# Fitting an antibody to the charged and oily face of an acyl carrier protein

This site on the acyl carrier protein from Rhizosoleniaceae posed a mixed chemical problem. Acidic side chains clustered around an arginine, right beside a helical surface of leucine, alanine and other nonpolar residues. An antibody Fv had to accommodate both signs of charge and an oily patch within one footprint.

Target sequence: MSLILQEVQEILSYQFSLKKTEIQPETKFELELGADSRDLLELMAAFEITFDIEIEYEDVVHIITVQDAIDYIEKKKIARDDLYKNLG

Starting Fv: VH: QVQLVQSGAEVKKPGASVKLSCKASGFRFSMSIISWVRQAPGQGLEWMGEIVPLFDTLNYAQKFQGRVTITADTSTSTAYMELSSLRSEDTAVYYCARTSNRVVVSGGPYTTSGHTSWGQGTLVTVSS VL: DIQMTQSPSSLSASVGDKVTITCHASQGRKSRSAWYQQKPGKAPKPLIYAASILHSGVPSRFSGGGSGADYTLTISSLQPEDFATYYCQQAHGTTTTFGQGTKVEIK

Predicted complex (target, then binder):
Amino acid sequence: MSLILQEVQEILSYQFSLKKTEIQPETKFELELGADSRDLLELMAAFEITFDIEIEYEDVVHIITVQDAIDYIEKKKIARDDLYKNLG
Amino acid sequence: QVQLVQSGAEVKKPGASVKLSCKASGFRFSMSIISWVRQAPGQGLEWMGEIVPLFDTLNYAQKFQGRVTITADTSTSTAYMELSSLRSEDTAVYYCARTSNRVVVSGGPYTTSGHTSWGQGTLVTVSS
Amino acid sequence: DIQMTQSPSSLSASVGDKVTITCHASQGRKSRSAWYQQKPGKAPKPLIYAASILHSGVPSRFSGGGSGADYTLTISSLQPEDFATYYCQQAHGTTTTFGQGTKVEIK
């Protein structure tokens, strides 16, 4: 979890020109960082590449805070790892 | 592989409306930005607006606000643009274009990358 | 809205010449900067995105640079197929704008 937070902080620090310490689990992408639709698409793409996951479009509307993103990424990494165990 | 196939040419009278379609294939339509851009004869490119289907977000150029309506149907992967109250200066080739975002990380700060593809264009002629 | 100034409006050059086109945008981000090539009767073709990253299939003689307000497109050694009109594009907030275009002609 803290490793996922560190990577998410790196991505957001770059995207919004913020210090990593200004980005907390409670931080809201739209209301506090001012993310628009293009920013959100860019963030989702960055998360997919960085964490080697596939983000479902119907799930994106529930990702409001940094913590929401961390929880979602963790869930998708676990599902990916379980799939890899079954493929060998 | 990525394709944007637009509806055919239109001839309209002043005061009419036109609705153009843009059928997408070969990419995640809902995760893309679909833009409409026009080009009058001998002129440059003019951005009209865009839709982000995932969020149903619409942005219009100020010049077209009130006359343009952009929609998308995710079940058919088709975007539409309707322009009302047509004038002769609306005679142009109308393009749809898509951008999807992809991050390229190369050992430092990540960079956002996009893939932009254009439809073939649709000529709309407005004459009396 | 974004104010865009693309320079020059046209230029004449010979095969093998180095060509530089500039674009000044009143607002923008490098991640939102792009360049397009257009030939008569054809849709625009993407060249550069994110200011400096070549689109797939674009020859390495094309390069881009810049950040903030100022962006460049460079063709290091002009080829016969490069005679076309070039457009910069910038996006900021909810607004996207194209430069007015640069026509590159045979000298």
């Amino acid at each position: 979890m803290s490793l996922i937070l560190q990577e998410v902080q790196e991505i957001l620090s770059y995207q919004f020109s913020l210090k990593k310490t200004e980005i907390q689990p409670e931080t809201k992408f739209e209301l506090e960082l001012g993310a628009d639709s293009r920013d959100l698409l860019e963030l989702m793409a960055a998360f997919e590449i960085t964490f080697d996951i596939e983000i479902e479009y119907e799930d994106v509307v529930h990702i409001i805070t940094v913590q929401d993103a961390i929880d979602y990424i963790e869930k998708k990494k676990i599902a990916r790892d379980d799939l890899y165990k079954n493929l060998g | 592989q990525v394709q944007l196939v637009q509806s055919g040419a239109e001839v309209k009278k002043p005061g009419a409306s036109v609705k153009l379609s843009c059928k997408a294939s070969g990419f995640r339509f809902s995760m893309s930005i679909i833009s409409w851009v026009r080009q009058a004869p001998g002129q440059g490119l003019e951005w009209m607006g865009e839709i982000v289907p995932l969020f149903d977000t619409l942005n219009y150029a100020q010049k077209f606000q009130g006359r343009v309506t952009i929609t998308a149907d995710t079940s058919t992967s088709t975007a539409y643009m309707e322009l009302s109250s047509l004038r002769s200066e609306d005679t142009a080739v109308y393009y749809c274009a898509r951008t999807s975002n992809r991050v390229v990380v190369s050992g430092g700060p990540y960079t956002t990358s996009g893939h932009t593809s254009w439809g073939q264009g649709t000529l709309v002629t407005v004459s009396s | 809205d974004i104010q865009m100034t693309q320079s020059p409006s046209s230029l004449s050059a010979s095969v093998g010449d180095k060509v530089t086109i500039t674009c000044h945008a009143s607002q923008g981000r490098k991640s939102r900067s792009a360049w397009y090539q257009q030939k008569p009767g054809k849709a625009p073709k993407p060249l550069i995105y994110a200011a400096s990253i070549l689109h797939s299939g674009v020859p390495s003689r094309f390069s881009g640079g810049g950040s903030g307000a100022d962006y460049t497109l460079t063709i290091s050694s002009l080829q016969p197929e490069d005679f076309a009109t070039y457009y910069c594009q910038q996006a900021h907030g909810t607004t996207t704008t194209f430069g007015q275009g640069t026509k590159v002609e045979i000298k």

Every structure here was modelled, and every verdict on binding was a prediction from scoring the modelled interface, not a measurement. H: and L: mark the binder's heavy and light chains, while target residues have no prefix. Numbering runs sequentially along each chain rather than following an antibody scheme. Each variant was built on the current lead, initially the starting Fv.

## The light-chain edge and CDR-H2

L:R29->I made the design less likely to bind, by the model. In CDR-L1, the arginine had formed a salt bridge with D39 and a hydrogen bond to the backbone of Q15. An isoleucine side chain can supply neither, which probably explained the decline, although the variant could not be placed reliably on the target.

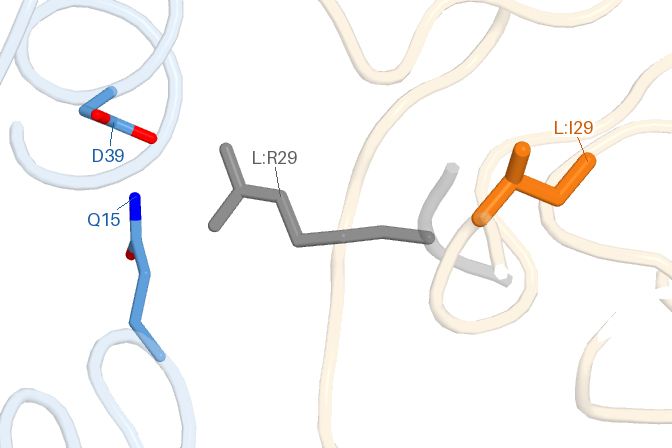
L:R29->I is shown near Q15 and D39, with the old side chain gray, the new one orange and target residues blue. Here and below, any dashes link polar atoms that lie close in one sampled model; the text goes by what most predictions agree on, which may be fewer bonds.

H:L54->Y + L:R29->W + L:G93->D was far inferior by the score. Besides removing the same arginine, it enlarged a CDR-H2 leucine that had rested against Y57 and V60, and put an acid where a CDR-L3 glycine had grazed D36. Crowding and charge repulsion were both plausible, but no dependable structure emerged to support either.

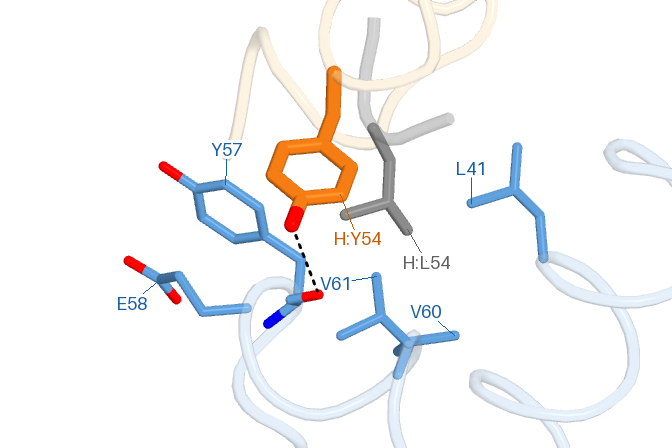
H:L54->Y is shown with target residues L41, Y57, E58, V60 and V61.

## The heavy-chain loops and the central helix

H:S113->N left the score essentially unchanged, and the starting Fv remained the current lead. Neither residue at this CDR-H3 position touched the target consistently. A contact between H:V52 and L41 disappeared at no evident cost.

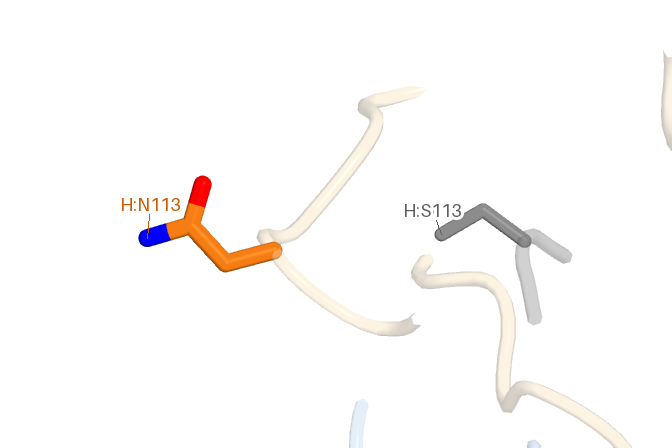
H:S113->N is shown with the old binder laid onto the new pose and no target residue near enough to draw.

With H:V52->I + H:T99->I + H:G114->A, the model judged binding more likely, and this variant became the current lead. In CDR-H2, H:I52 kept valine's contacts with S37 and L41 while offering a little more nonpolar surface. In CDR-H3, H:I99 only brushed R38, and H:A114 made no lasting contact.

Elsewhere, H:N101 gained a hydrogen bond to the L41 backbone and packing against A45, while H:V103 let go of A46. A fuller fit or a resettled CDR-H3 may have helped, but no single replacement could be credited.

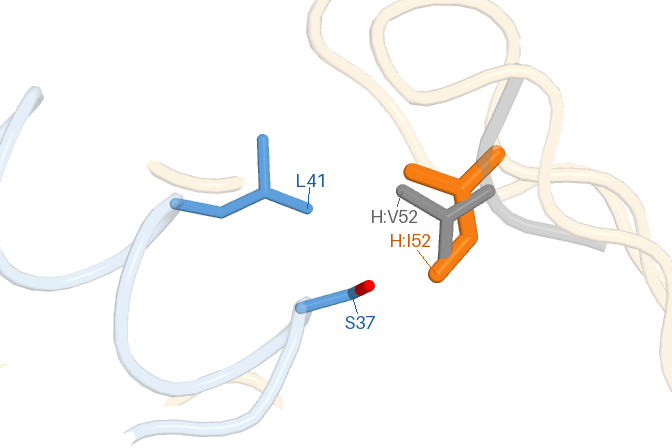
H:V52->I is shown beside target residues S37 and L41.

## The charge cluster and CDR-H3

H:I33->E + H:R102->K + L:R32->Q came out far inferior by the score. L:R32 had formed salt bridges with D36, D39 and E42, despite lying near the like-charged R38. Glutamine managed only a hydrogen bond to E42. H:K102 lay against A45 without arginine's bridge to E48, and H:E33 gained a bridge to R38 but gave up isoleucine's contact with L41. The binder shifted, and the new charge pair apparently could not repay the losses.

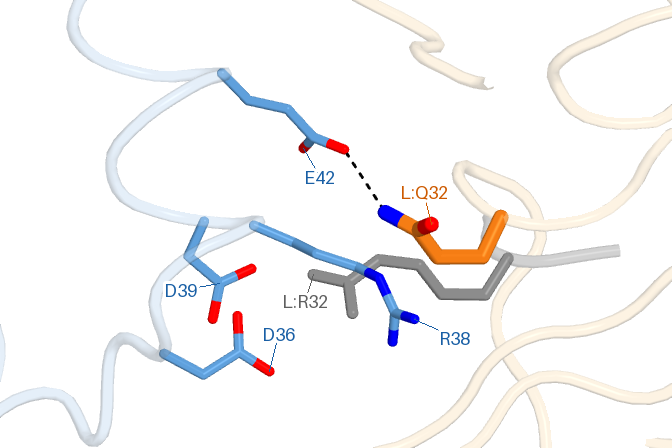
L:R32->Q is shown among target residues D36, R38, D39 and E42.

On its own, H:R102->Y lowered the modelled likelihood of binding. Tyrosine spread across E42, A45, A46 and I49, and the repositioned binder picked up further packing elsewhere. However, the salt bridge to E48 vanished, as did H:N101's backbone hydrogen bond to L41 and its contact with A45. The added packing seemed to be worth less than the interactions it displaced.

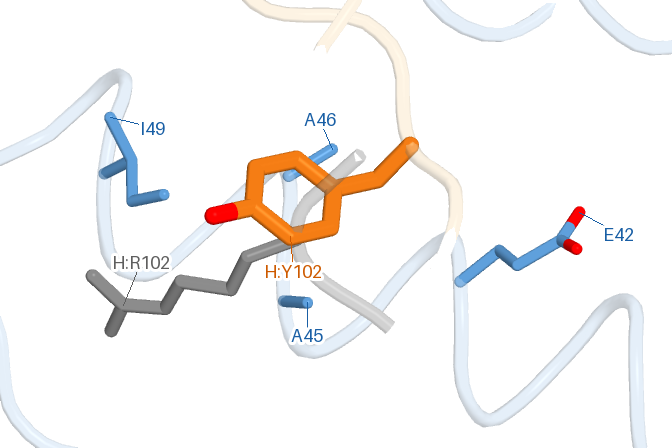
H:R102->Y is shown with E42, A45, A46 and I49, with the old binder laid onto the new pose.

The model rated H:E50->W + H:T111->R + L:R32->Y far less likely to bind. H:E50 had paired with R38, and L:R32 with the surrounding acids, whereas H:T111 had only skimmed E42. The new arrangement was uncertain, but exchanging both charged partners for bulky, neutral rings probably dismantled the match to this cluster.

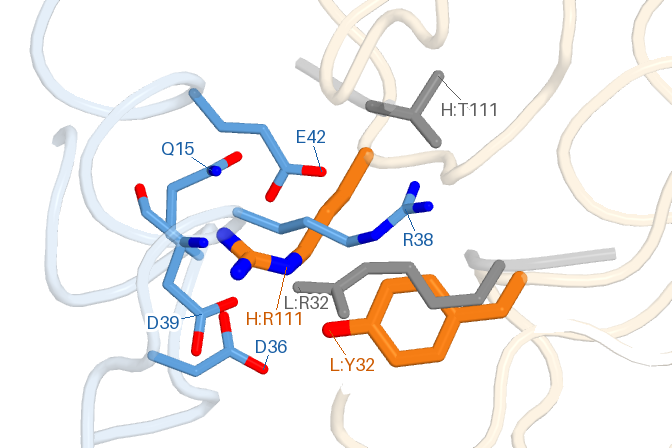
H:T111->R and L:R32->Y are shown on the earlier design's pose, near Q15, D36, R38, D39 and E42.

H:G107->L, in the middle of CDR-H3, proved inferior by the score. Glycine had made glancing contact with Y14, while leucine reached E7 instead. H:N101 again lost its hydrogen bond to L41 and its packing on A45, suggesting that glycine's flexibility had helped the rest of the loop settle.

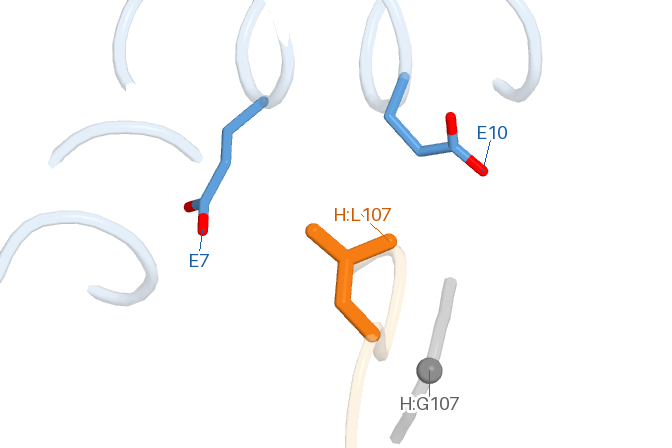
H:G107->L is shown near E7 and E10, with the old binder laid onto the new pose.

## The nonpolar surface from L41 to Y57

H:I52->L + H:N101->H + H:Y110->S was much less likely to bind, by the model. H:I52 and H:N101 had both touched L41, while H:Y110 had covered E42, A45, A46 and I49 and hydrogen-bonded to Q15 through its backbone. Serine is too small to replace that coverage, but without a trustworthy structure or separate variants, the blame could not be divided.

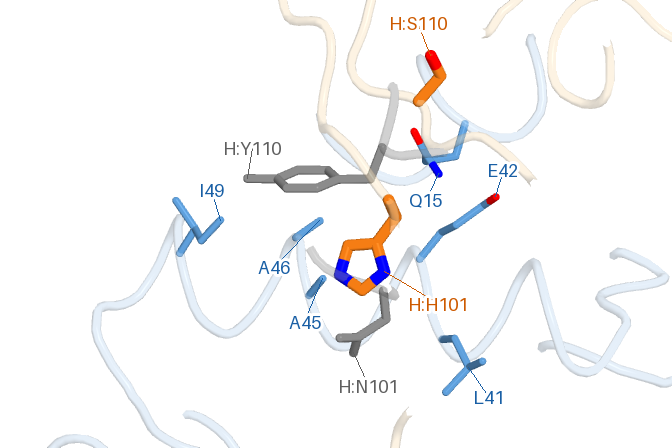
H:N101->H and H:Y110->S are shown on the earlier design's pose, with Q15, L41, E42, A45, A46 and I49.

By the score, H:I33->F + H:E50->Q + H:L54->D was also far inferior. It enlarged a residue fitted against R38 and L41, neutralized the acid paired with R38, and put a charge where leucine had met Y57 and V60. Any of these could have hurt, and the model found no convincing placement.

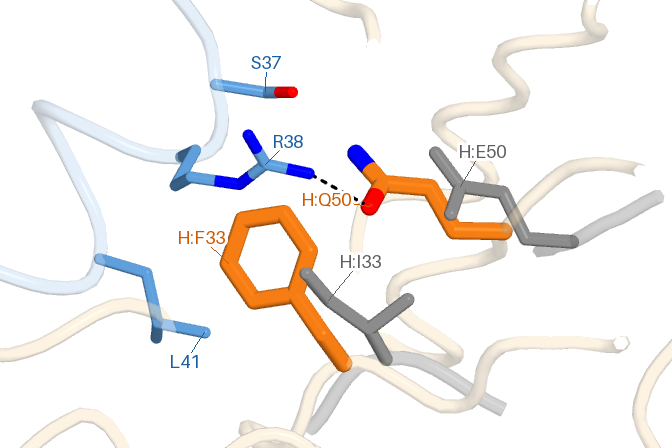
H:I33->F and H:E50->Q are shown with target residues S37, R38 and L41.

H:S30->I was superior by the score and became the current lead. Both side chains at this CDR-H1 position leaned on Y57. Isoleucine presumably gave the aromatic ring a broader nonpolar partner than serine had, and here the gain belonged to a single replacement.

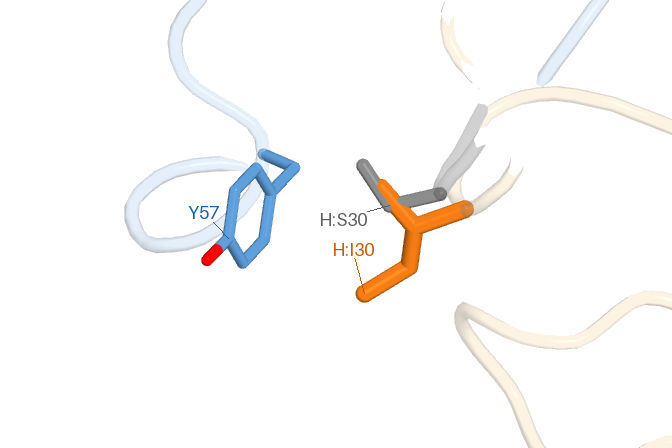
H:S30->I is shown beside target residue Y57.

H:I52->F + H:T111->D sharply reduced the modelled likelihood of binding. Phenylalanine touched S37 and R38 but lost L41. In the current lead, H:T111 had come to hydrogen-bond with Q15 and the E42 backbone and to rest on A45 and A46, whereas aspartate held no stable contact. The binder moved, perhaps because the ring was too large or the acid was unwelcome near E42.

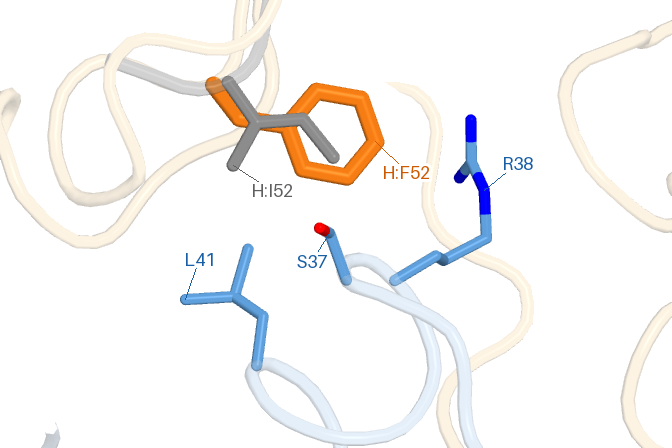
H:I52->F is shown with target residues S37, R38 and L41.

H:I33->Y + H:T111->L + L:R29->H scored as inferior to the current lead. Tyrosine kept L41 but lost R38, and leucine retained none of threonine's contacts. Histidine merely grazed S17, where arginine had engaged Q15 and D39. The shifted binder gained contacts, including a salt bridge from H:R28 to E54, but these apparently fell short of compensating.

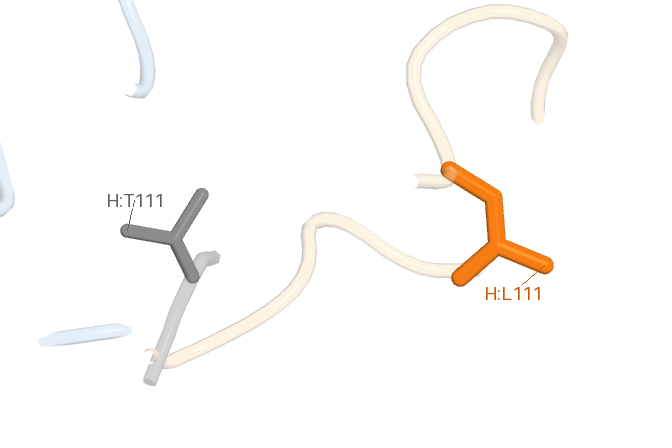
H:T111->L is shown with the old binder laid onto the new pose and no target residue within drawing range.

## The heavy-chain loops and CDR-L3

H:P53->I + L:T94->S was more likely to bind, by the model, and both replacements were carried forward. Neither original residue had held a contact, and afterwards only H:I53 touched the target, lightly, at Y57. Nearby, H:M31 moved from Y57 onto L41 and M44, H:R28 gained packing on E54, and H:F55 lost S37. The direct contacts explained little, though removing proline may have let neighbouring residues readjust.

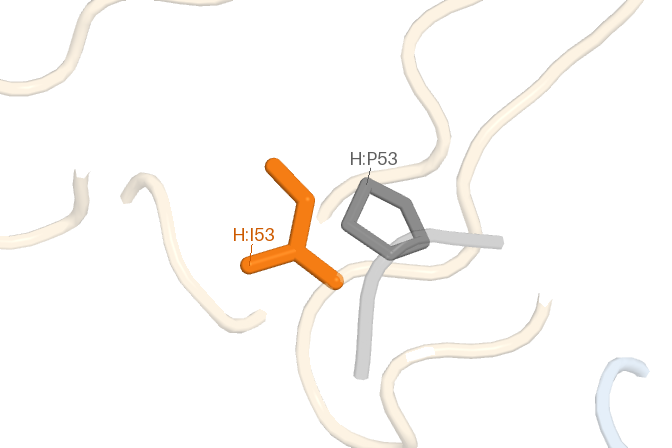
H:P53->I is shown with no target residue close enough to draw.

H:N101->V + H:T116->D + L:H92->Y was superior by the score and took over as the current lead. By this stage, H:N101 touched only E42, whereas valine fitted against L41, E42 and A45. The other two positions had no steady contact before or after. H:F55 also regained S37, and H:Y110 recovered its backbone hydrogen bond to Q15 and its packing on I49. Valine's fit was the most visible explanation, but it was never tested alone.

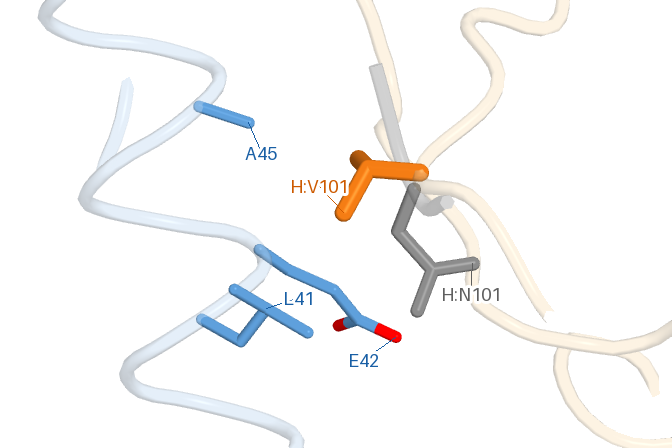
H:N101->V is shown against target residues L41, E42 and A45.

## The whole interface

That variant was the best overall, with a confidently modelled interface, and was predicted to be far more likely to bind than the starting Fv. It carried H:S30->I + H:V52->I + H:P53->I + H:T99->I + H:N101->V + H:G114->A + H:T116->D + L:H92->Y + L:T94->S.

Final Fv: VH: QVQLVQSGAEVKKPGASVKLSCKASGFRFIMSIISWVRQAPGQGLEWMGEIIILFDTLNYAQKFQGRVTITADTSTSTAYMELSSLRSEDTAVYYCARISVRVVVSGGPYTTSAHDSWGQGTLVTVSS VL: DIQMTQSPSSLSASVGDKVTITCHASQGRKSRSAWYQQKPGKAPKPLIYAASILHSGVPSRFSGGGSGADYTLTISSLQPEDFATYYCQQAYGSTTTFGQGTKVEIK

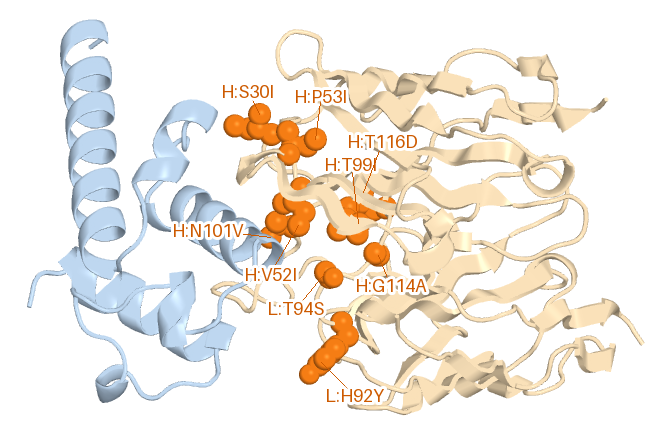
The final complex is shown with the target pale blue, the binder pale orange and side chains that differ from the start as orange spheres.

The predictions favored matched charges beside a snug nonpolar patch. On the charged side, that meant arginine at L:29 for D39, arginine at L:32 for D36, D39 and E42, and glutamate at H:50 for R38. On the nonpolar side, they favored isoleucine at H:30 against Y57, aliphatic residues at H:33, H:52, H:54 and H:101 around L41, and the ring of H:Y110 over A46 and I49. H:R28, H:F55 and H:T57 also carried contacts but were never varied.

The predictions disfavored removing those charged partners, putting aromatic rings at H:33, H:52 or H:54, and placing acids on the nonpolar patch, although most of that evidence came from combined replacements. The single replacements at L:R29, H:R102 and H:G107 gave the clearest warning: the model preferred keeping a salt bridge or a flexible glycine to trading it for more hydrophobic bulk.